The target is a WYL domain-containing protein from Halalkalibacter, possibly a single domain of it: MEQLLKNSIKEKRMLEMIYQAADGSLSQRIVRIKTFNELHVVAYCYERKGFRMFRLDRILSVQYVRGNREKQVY

The starting binder is an antibody Fv: VH: EVQLVESGGGLVQPGGSLRLSCAASGYTVGNYFTHWVRQAPGKGLEWVGYNLHLIGETNYNEKFKGRFTISSDKSKNTAYLQMNSLRAEDTAVYYCSREYEDNEFDYWGQGTLVTVSS VL: DIQMTQSPSSLSASVGDRVTITCRASQAISSYLAWYQQKPGKAPKLLIYSASSLQTGVPSRFSGSGSGTDFTLTISSLQPEDFATYYCQEDYGDPWTFGQGTKVEIK

Backbone model:
Amino acid sequence: MEQLLKNSIKEKRMLEMIYQAADGSLSQRIVRIKTFNELHVVAYCYERKGFRMFRLDRILSVQYVRGNREKQVY
Amino acid sequence: EVQLVESGGGLVQPGGSLRLSCAASGYTVGNYFTHWVRQAPGKGLEWVGYNLHLIGETNYNEKFKGRFTISSDKSKNTAYLQMNSLRAEDTAVYYCSREYEDNEFDYWGQGTLVTVSS
Amino acid sequence: DIQMTQSPSSLSASVGDRVTITCRASQAISSYLAWYQQKPGKAPKLLIYSASSLQTGVPSRFSGSGSGTDFTLTISSLQPEDFATYYCQEDYGDPWTFGQGTKVEIK
Repeated sequence: MEQLLKNSIKEKRMLEMIYQAADGSLSQRIVRIKTFNELHVVAYCYERKGFRMFRLDRILSVQYVRGNREKQVY
Repeated sequence: EVQLVESGGGLVQPGGSLRLSCAASGYTVGNYFTHWVRQAPGKGLEWVGYNLHLIGETNYNEKFKGRFTISSDKSKNTAYLQMNSLRAEDTAVYYCSREYEDNEFDYWGQGTLVTVSS
Repeated sequence: DIQMTQSPSSLSASVGDRVTITCRASQAISSYLAWYQQKPGKAPKLLIYSASSLQTGVPSRFSGSGSGTDFTLTISSLQPEDFATYYCQEDYGDPWTFGQGTKVEIK
């Protein structure tokens, strides 16, 4: 996960994130990662239209948004 | 234990300036959103703005933009609200609050009263 | 800007009553809504986040429900210490806005 987060910042690519809230509920977020440390990720959340802070240990998965792969037509 | 303590409130004349402080303990202030919220006497809550030092992000309720400046000092673990060109309608108790993950305002200071009067 | 309208603006109830407070958003906000309790001379205290999630240390007689535009805070059995003003607040996006408040008085 850490390497993908770092690469996404460098490449300015959006990620699909599965996040588990404190109450155990799951949500899918489309985000642009701004920065992160051992505890938290700060990202722009497109649904929420603003920066949000996510606990790193509650991020269940991340992956590139599928449309980004299509631009590698070359 | 997380604690927030506001200070710097007082009586000020219209057109004057005042800087409020929000001293934090139990966490590093620059690593979380710090919000300022005010409450005029007998009225409800009004969001002023926030700062997140970690990413250099500051945002304001449009009503206050240009008059109020929100900042933080990591070395003092303190957030600030600089208020300029104060008006009578700015009379309120000013609170700072920490936003924890997913926009939960989980800790609030006790508030500091600002009175703008001749 | 999202406008939050609470109902009622005040109410009186007896200890043991079920109390219901509603909050309506001017546009859909999913479940991004919080409820706060404020006693006179004190800072607001978070009760409910994400519309229905109970904050740590808050008694289980408090509950929240709703999504989209219509939200409800319920106190299942009102206690003397619940005498306060209650605010909803959207945390969907900036600017963050609060409802006008509901004052709960005990008969």

The site centres on a strand carrying Phe51, Arg52, Met53 and Arg55, with Val42 on another strand and Glu47, Arg48 and Arg58 in helices. Binder residues carry H: (heavy) or L: (light), target residues have no prefix, and numbering runs sequentially along each chain. All structures and outcomes are computed, not measured.

## Round 1

H:p.Phe33Asp replaces a ring lying against Phe51 and Arg52, and L:p.Tyr32Trp replaces one touching Arg48 and hydrogen-bonded to Glu47. Once both changes are made, the binder is predicted to grip far more loosely than the starting design. No reliable pose emerges, so neither change can be singled out.

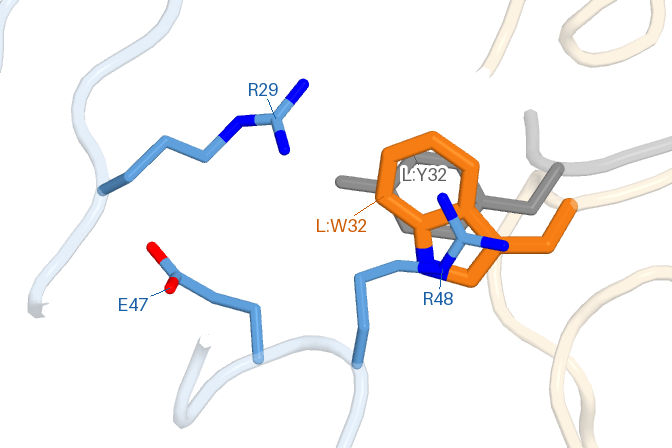
L:p.Tyr32Trp near Arg29, Glu47 and Arg48, with the old side chain gray, the new one orange and target residues blue. Here and below, any dashes link polar atoms that lie close in one sampled model; the description keeps to bonds found in a majority of the models.

## Round 2

L:p.Tyr49Phe alters a framework residue that grazes Ala22 and Asp23. This variant is predicted to bind much like the running best and is not kept. The phenylalanine grazes only Ala22, suggesting the hydroxyl contributes little.

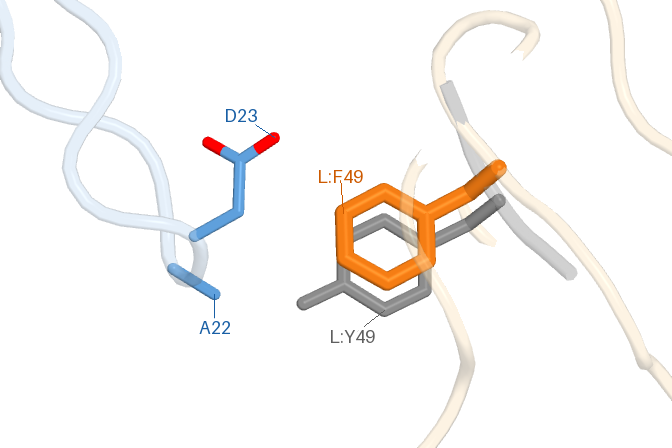
L:p.Tyr49Phe beside Ala22 and Asp23.

## Round 3

H:p.Glu101Leu removes a CDR-H3 glutamate that touches Arg55, hydrogen-bonds to Tyr19 and pairs with Arg58. It comes with L:p.Ser31Lys, where there is no steady contact, and L:p.Gly93Gln, where glycine brushes Arg48 and Arg52. Edited this way, the binder is expected to bind more strongly, and it becomes the running best.

H:Leu101 rests on Met53, Phe54 and Arg55. L:Gln93 hydrogen-bonds to the Glu47 backbone and lies along Arg48 and Lys49, while L:Lys31 skims Asp23 and Ser25. The added packing plausibly outweighs the lost salt bridge, though the three changes share the credit.

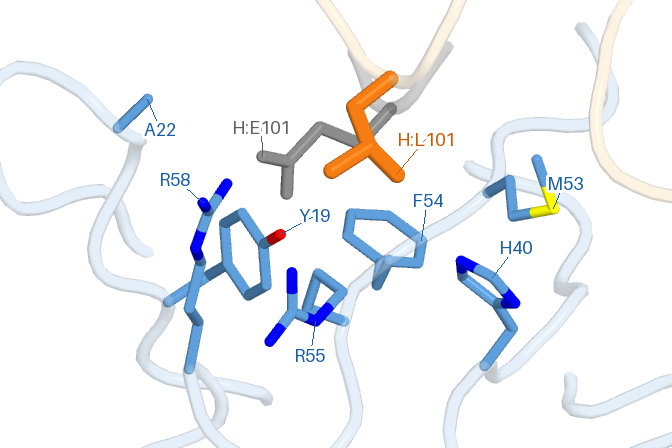
H:p.Glu101Leu among Tyr19, Met53, Phe54, Arg55 and Arg58.

## Round 4

Consider H:p.Phe33Leu, at the ring against Arg52, with H:p.Ile55Phe, at a residue touching Lys34, Val42 and Phe51. The pair is predicted to worsen binding and is dropped. H:Leu33 only brushes Met53, and H:Phe55 shifts to Thr35 and Val42. Both hydrophobic replacements lose their hold on the central strand, so shape probably matters here.

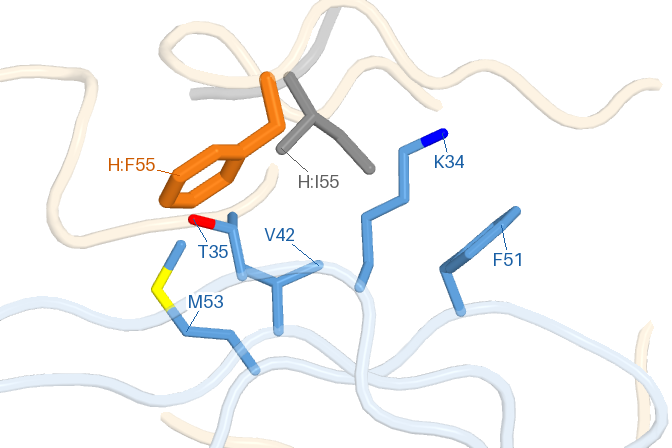
H:p.Ile55Phe near Lys34, Thr35, Val42 and Phe51.

## Round 5

H:p.Asn31Tyr and H:p.Tyr100Ser replace residues touching His40; the tyrosine also hydrogen-bonds to it and covers Met53. L:p.Gln93Glu charges the side chain beside Glu47, Arg48 and Lys49. The mutant is classified as strongly affinity-reducing in prediction and is set aside.

H:Tyr31 just reaches Met53, and H:Ser100 holds nothing steadily. L:Glu93 pairs with Lys49 but gives up the backbone hydrogen bond. One salt bridge seemingly cannot repay these losses.

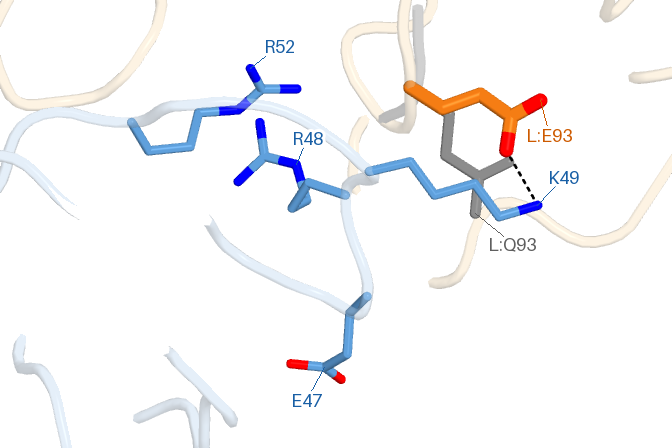
L:p.Gln93Glu near Glu47, Arg48 and Lys49.

## Round 6

L:p.Asp91Gly removes a CDR-L3 side chain salt-bridged to Arg48, at a position that also makes a backbone hydrogen bond to it. The binder carrying this change outperforms the running best in predicted binding and replaces it.

Only the backbone bond remains. The contacts do not explain the gain, but stripping water from the carboxylate may cost more than its salt bridge returns.

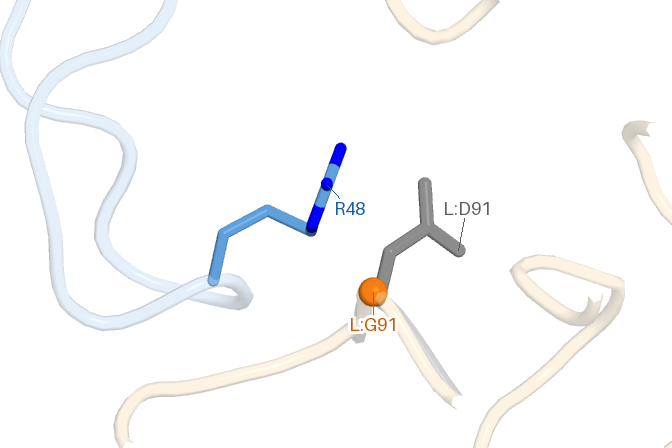
L:p.Asp91Gly beside Arg48.

## Round 7

H:p.Tyr32His alters a residue grazing Met53, and H:p.Phe33Asn removes the ring against Arg52. L:p.Tyr32His replaces a tyrosine now touching Arg48 and hydrogen-bonded to Arg29. With these made, the modelled grip is far looser, and the running best stands.

L:His32 touches and hydrogen-bonds to Arg48, but H:His32 and H:Asn33 merely brush Met53. Losing the phenylalanine's broad face is a likely contributor.

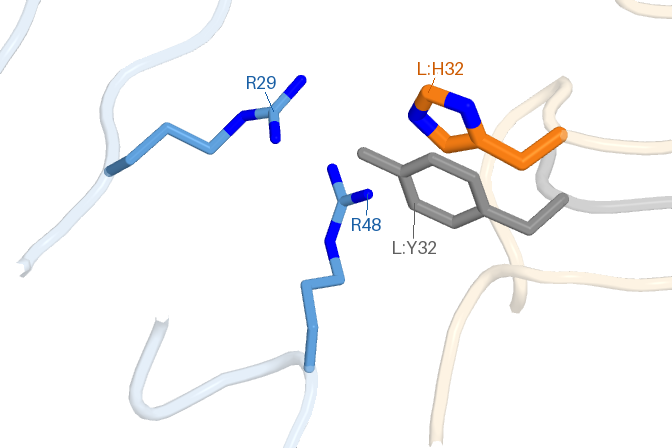
L:p.Tyr32His near Arg29 and Arg48.

## Round 8

H:p.Leu54Lys replaces a contact with Val42. L:p.Gly91Arg and L:p.Tyr92His alter two positions with backbone bonds to Arg48; the tyrosine also lies against Glu47 and Arg48 and hydrogen-bonds to Glu47. This variant is a weaker predicted binder and is discarded.

The backbone bonds survive, but H:Lys54 leaves Val42 and L:His92 loses the Glu47 hydrogen bond. Extra positive charge may also suit this basic surface poorly.

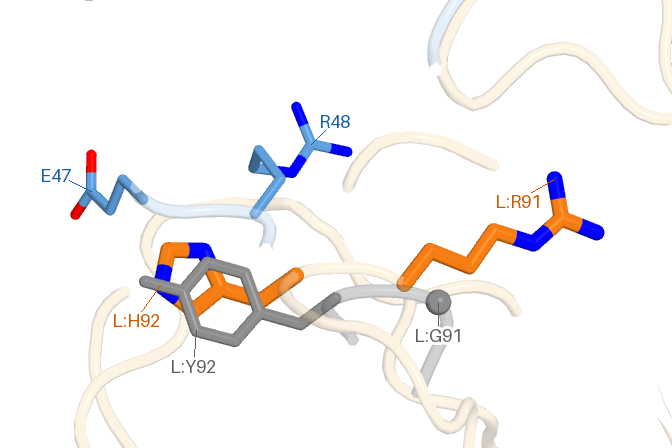
L:p.Tyr92His and L:p.Gly91Arg beside Glu47 and Arg48.

## Round 9

H:p.Tyr32Phe trims a residue skimming Met53, and H:p.Leu101Met replaces the leucine on Met53, Phe54 and Arg55. So edited, the binder is expected to bind less strongly, and neither change stays. Both keep their partners, but the H:Asn31 hydrogen bond to His40 and the H:Asp102 salt bridge to Arg52 disappear. The cost may be indirect.

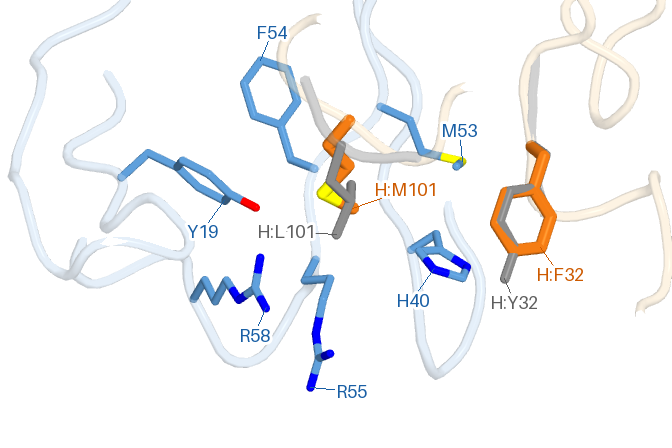
H:p.Leu101Met and H:p.Tyr32Phe with Met53, Phe54 and Arg55.

## Round 10

Consider H:p.Ile55Val at the contact with Lys34, Val42 and Phe51, H:p.Asp102Ser at the salt bridges to Arg48 and Arg52, and L:p.Tyr32Arg beside Arg29 and Arg48. Together they leave predicted binding about level and are not kept.

H:Val55 touches Lys34 and Thr35, H:Ser102 loses steady contact, and L:Arg32 sits near like charges. New contacts elsewhere, including H:Phe33 against Phe51, may compensate.

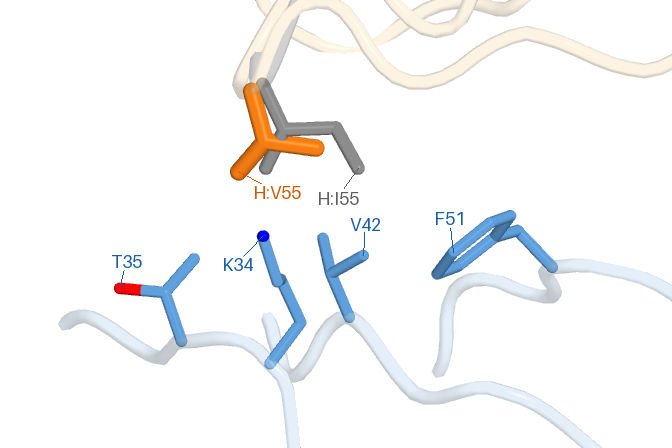
H:p.Ile55Val near Lys34, Thr35, Val42 and Phe51.

## Round 11

H:p.Tyr32Phe, at the light contact with Met53, joins H:p.Leu54Tyr and H:p.Glu57Ile, whose old residues touch Val42 and Phe51 respectively. The predicted classification is affinity-reducing, so the running best stays. H:Ile57 meets Lys34 and Phe51, but neither new ring makes steady contact. As in round 8, losing leucine from Val42 may matter.

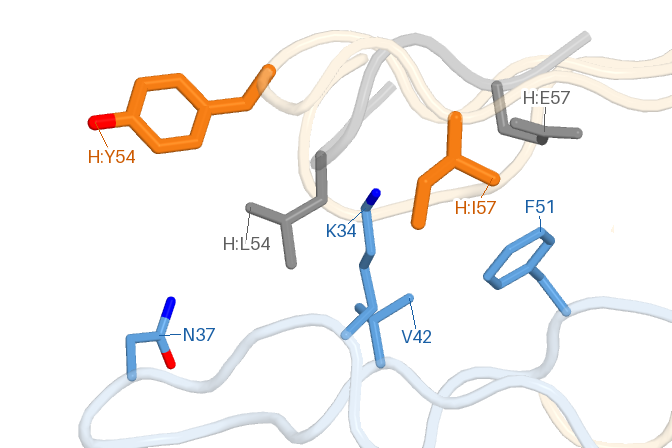
H:p.Glu57Ile and H:p.Leu54Tyr near Lys34, Val42 and Phe51.

## Round 12

H:p.Tyr100Glu removes the ring on His40 and Met53, and L:p.Tyr32Arg again replaces the contact with Arg29 and Arg48. This binder falls far short of the running best in predicted binding and is dropped.

H:Glu100 scarcely reaches either partner, and L:Arg32 lies near the like-charged Arg48. Since round 10 tolerates that arginine, suspicion falls mainly on losing H:Tyr100.

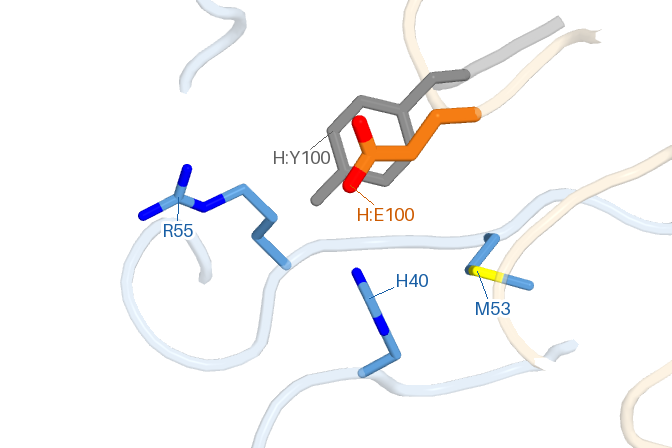
H:p.Tyr100Glu near His40, Met53 and Arg55.

## Round 13

H:p.Phe33Asp removes the ring against Arg52, H:p.Ile55Phe enlarges the residue on Lys34, Val42 and Phe51, and H:p.Asp102Tyr removes the acid paired with Arg48 and Arg52. Once these are made, the predicted grip is far looser, and none is kept. No dependable pose is found, as in round 1, which makes the shared H:Asp33 a suspect.

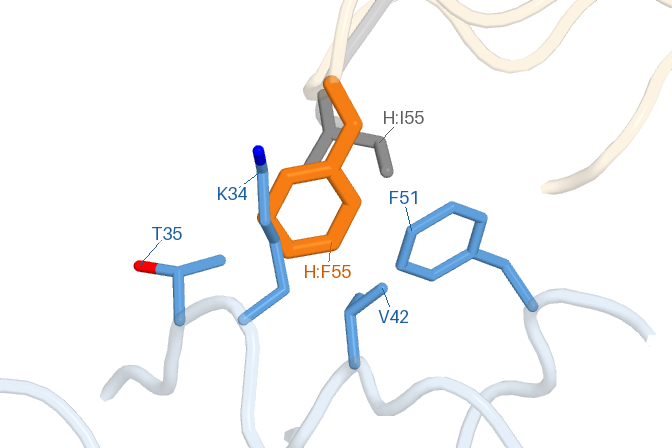
H:p.Ile55Phe laid onto the earlier design's pose, near Lys34, Val42 and Phe51.

## Round 14

H:p.Gly30Thr adds a side chain where there is no steady contact, and H:p.Leu52Val shortens one touching Val42. This variant is a stronger predicted binder and becomes the running best.

H:Thr30 grazes Met53, and H:Val52 touches both Val42 and Phe51. H:Phe33 now spans Phe51, Arg52 and Met53. The smaller valine may let the heavy chain settle closer, though neither change is tested alone.

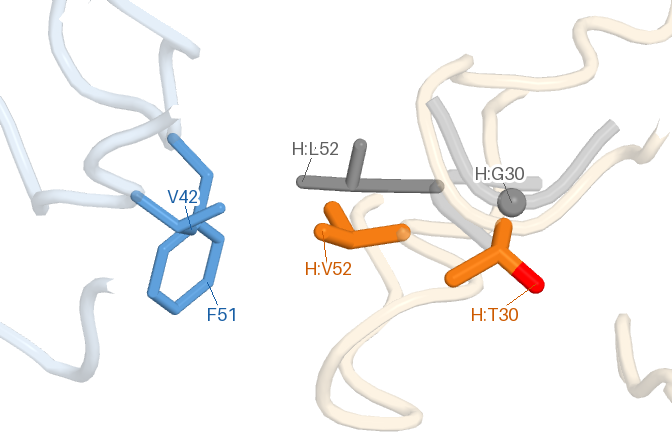
H:p.Leu52Val and H:p.Gly30Thr with Val42 and Phe51.

## Round 15

H:p.Asn31Ser shortens a residue on His40, H:p.Thr58Ala trims one grazing Phe51, and H:p.Glu104Gly removes an acid with no steady contact. With these changes the binder is expected to bind more strongly, and all are carried forward.

H:Ser31 brushes His40 and Met53, H:Ala58 still grazes Phe51, and H:Gly104 stays clear. H:Glu57 gains a salt bridge to Lys34, but several hydrogen bonds vanish, so the contacts leave the gain largely unexplained.

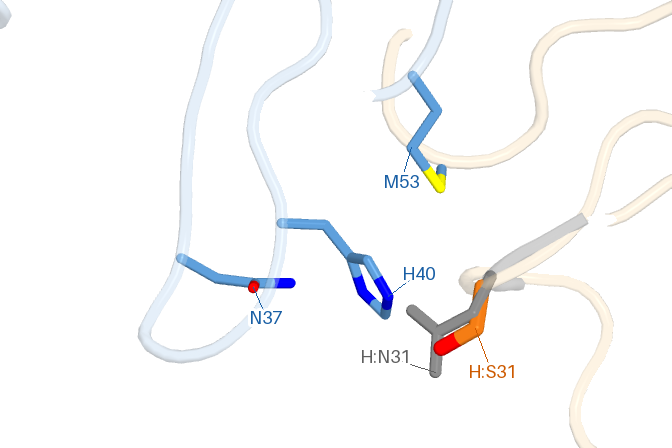
H:p.Asn31Ser near Asn37, His40 and Met53.

## Round 16

Consider H:p.Phe33Tyr on Phe51, Arg52 and Met53, L:p.Gly91Asp at the backbone bond to Arg48, and L:p.Tyr92Gln at the ring against Glu47 and Arg48. The set is predicted to worsen binding and is dropped.

H:Tyr33 hydrogen-bonds to Arg52 and the Met53 backbone but leaves Phe51. L:Asp91 and L:Gln92 keep only backbone bonds to Arg48. Lost aromatic packing and the reversal of round 6 could both contribute.

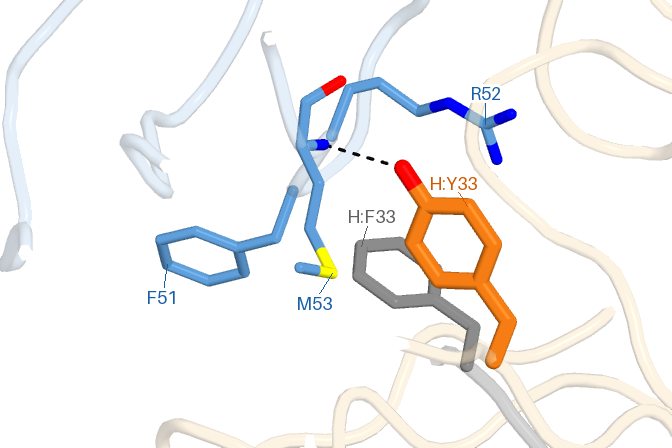
H:p.Phe33Tyr beside Phe51, Arg52 and Met53.

## Round 17

L:p.Gly91Asn alters the position backbone-bonded to Arg48, L:p.Gln93Ile replaces the glutamine on Glu47, Arg48 and Lys49, and L:p.Trp96Tyr shrinks a ring against Arg52. The mutant is classed as affinity-neutral in prediction and is not kept. L:Ile93 loses the Glu47 hydrogen bond, but the other contacts persist, suggesting that packing is what matters at that position.

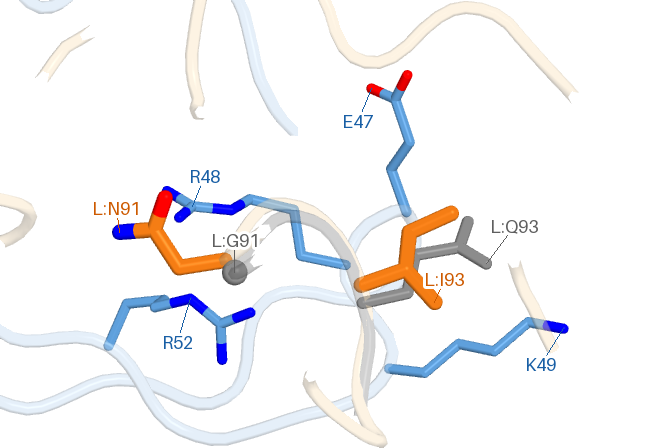
L:p.Gln93Ile and L:p.Gly91Asn near Glu47, Arg48 and Lys49.

## Round 18

H:p.Leu101Ile moves the branch point of the side chain on Met53, Phe54 and Arg55. This binder roughly matches the running best in predicted binding, so leucine stays. Isoleucine keeps all three partners, and the patch seems to accept either shape.

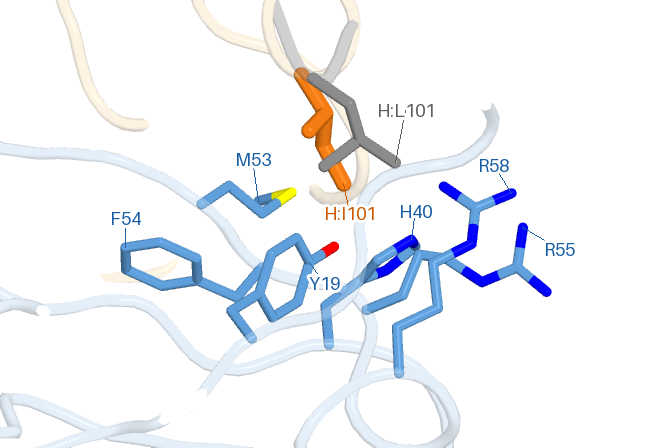
H:p.Leu101Ile with Met53, Phe54 and Arg55.

## The final design

The overall best comes from round 15 and carries the changes of rounds 3, 6, 14 and 15. It is predicted to bind far better than the start, with a confidently modelled interface: VH: EVQLVESGGGLVQPGGSLRLSCAASGYTVTSYFTHWVRQAPGKGLEWVGYNVHLIGEANYNEKFKGRFTISSDKSKNTAYLQMNSLRAEDTAVYYCSREYLDNGFDYWGQGTLVTVSS VL: DIQMTQSPSSLSASVGDRVTITCRASQAISKYLAWYQQKPGKAPKLLIYSASSLQTGVPSRFSGSGSGTDFTLTISSLQPEDFATYYCQEGYQDPWTFGQGTKVEIK

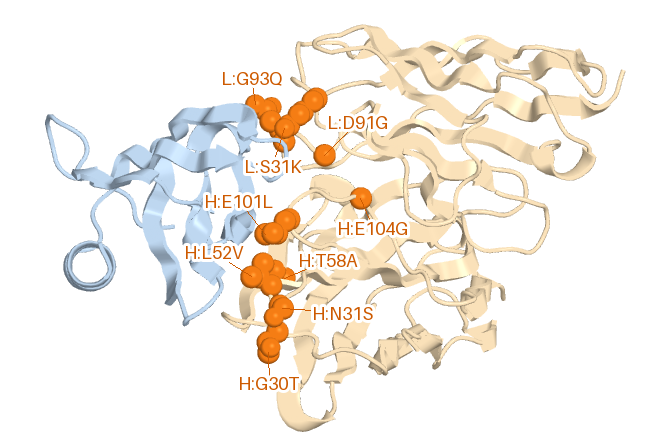
The final complex, with the target pale blue, the binder pale orange and side chains that differ from the start as orange spheres.

## What this target wants

Although the site is rich in arginine, the predictions favor close packing over added salt bridges. In the heavy chain, they favor H:Phe33 across Phe51, Arg52 and Met53, aliphatic H:Val52, H:Leu54 and H:Ile55 around Val42, and H:Tyr100 against His40. Position H:101 suits leucine or isoleucine over Met53, Phe54 and Arg55.

In the light chain, they favor backbone hydrogen bonds to Arg48, with a small neutral residue at L:91, tyrosine at L:92 against Glu47, and an uncharged side chain at L:93 along Arg48 and Lys49. Salt bridges complete the modelled interface: H:Glu57 with Lys34, H:Asp102 with Arg48, L:Lys31 with Asp23 and L:Asp94 with Arg52.

The predictions disfavor replacing H:Phe33 or H:Tyr100, especially with small polar or acidic residues. They also disfavor rings at H:54 or H:55 and charge at L:91. Of these warnings, only the one against aspartate at L:91 rests on an isolated change.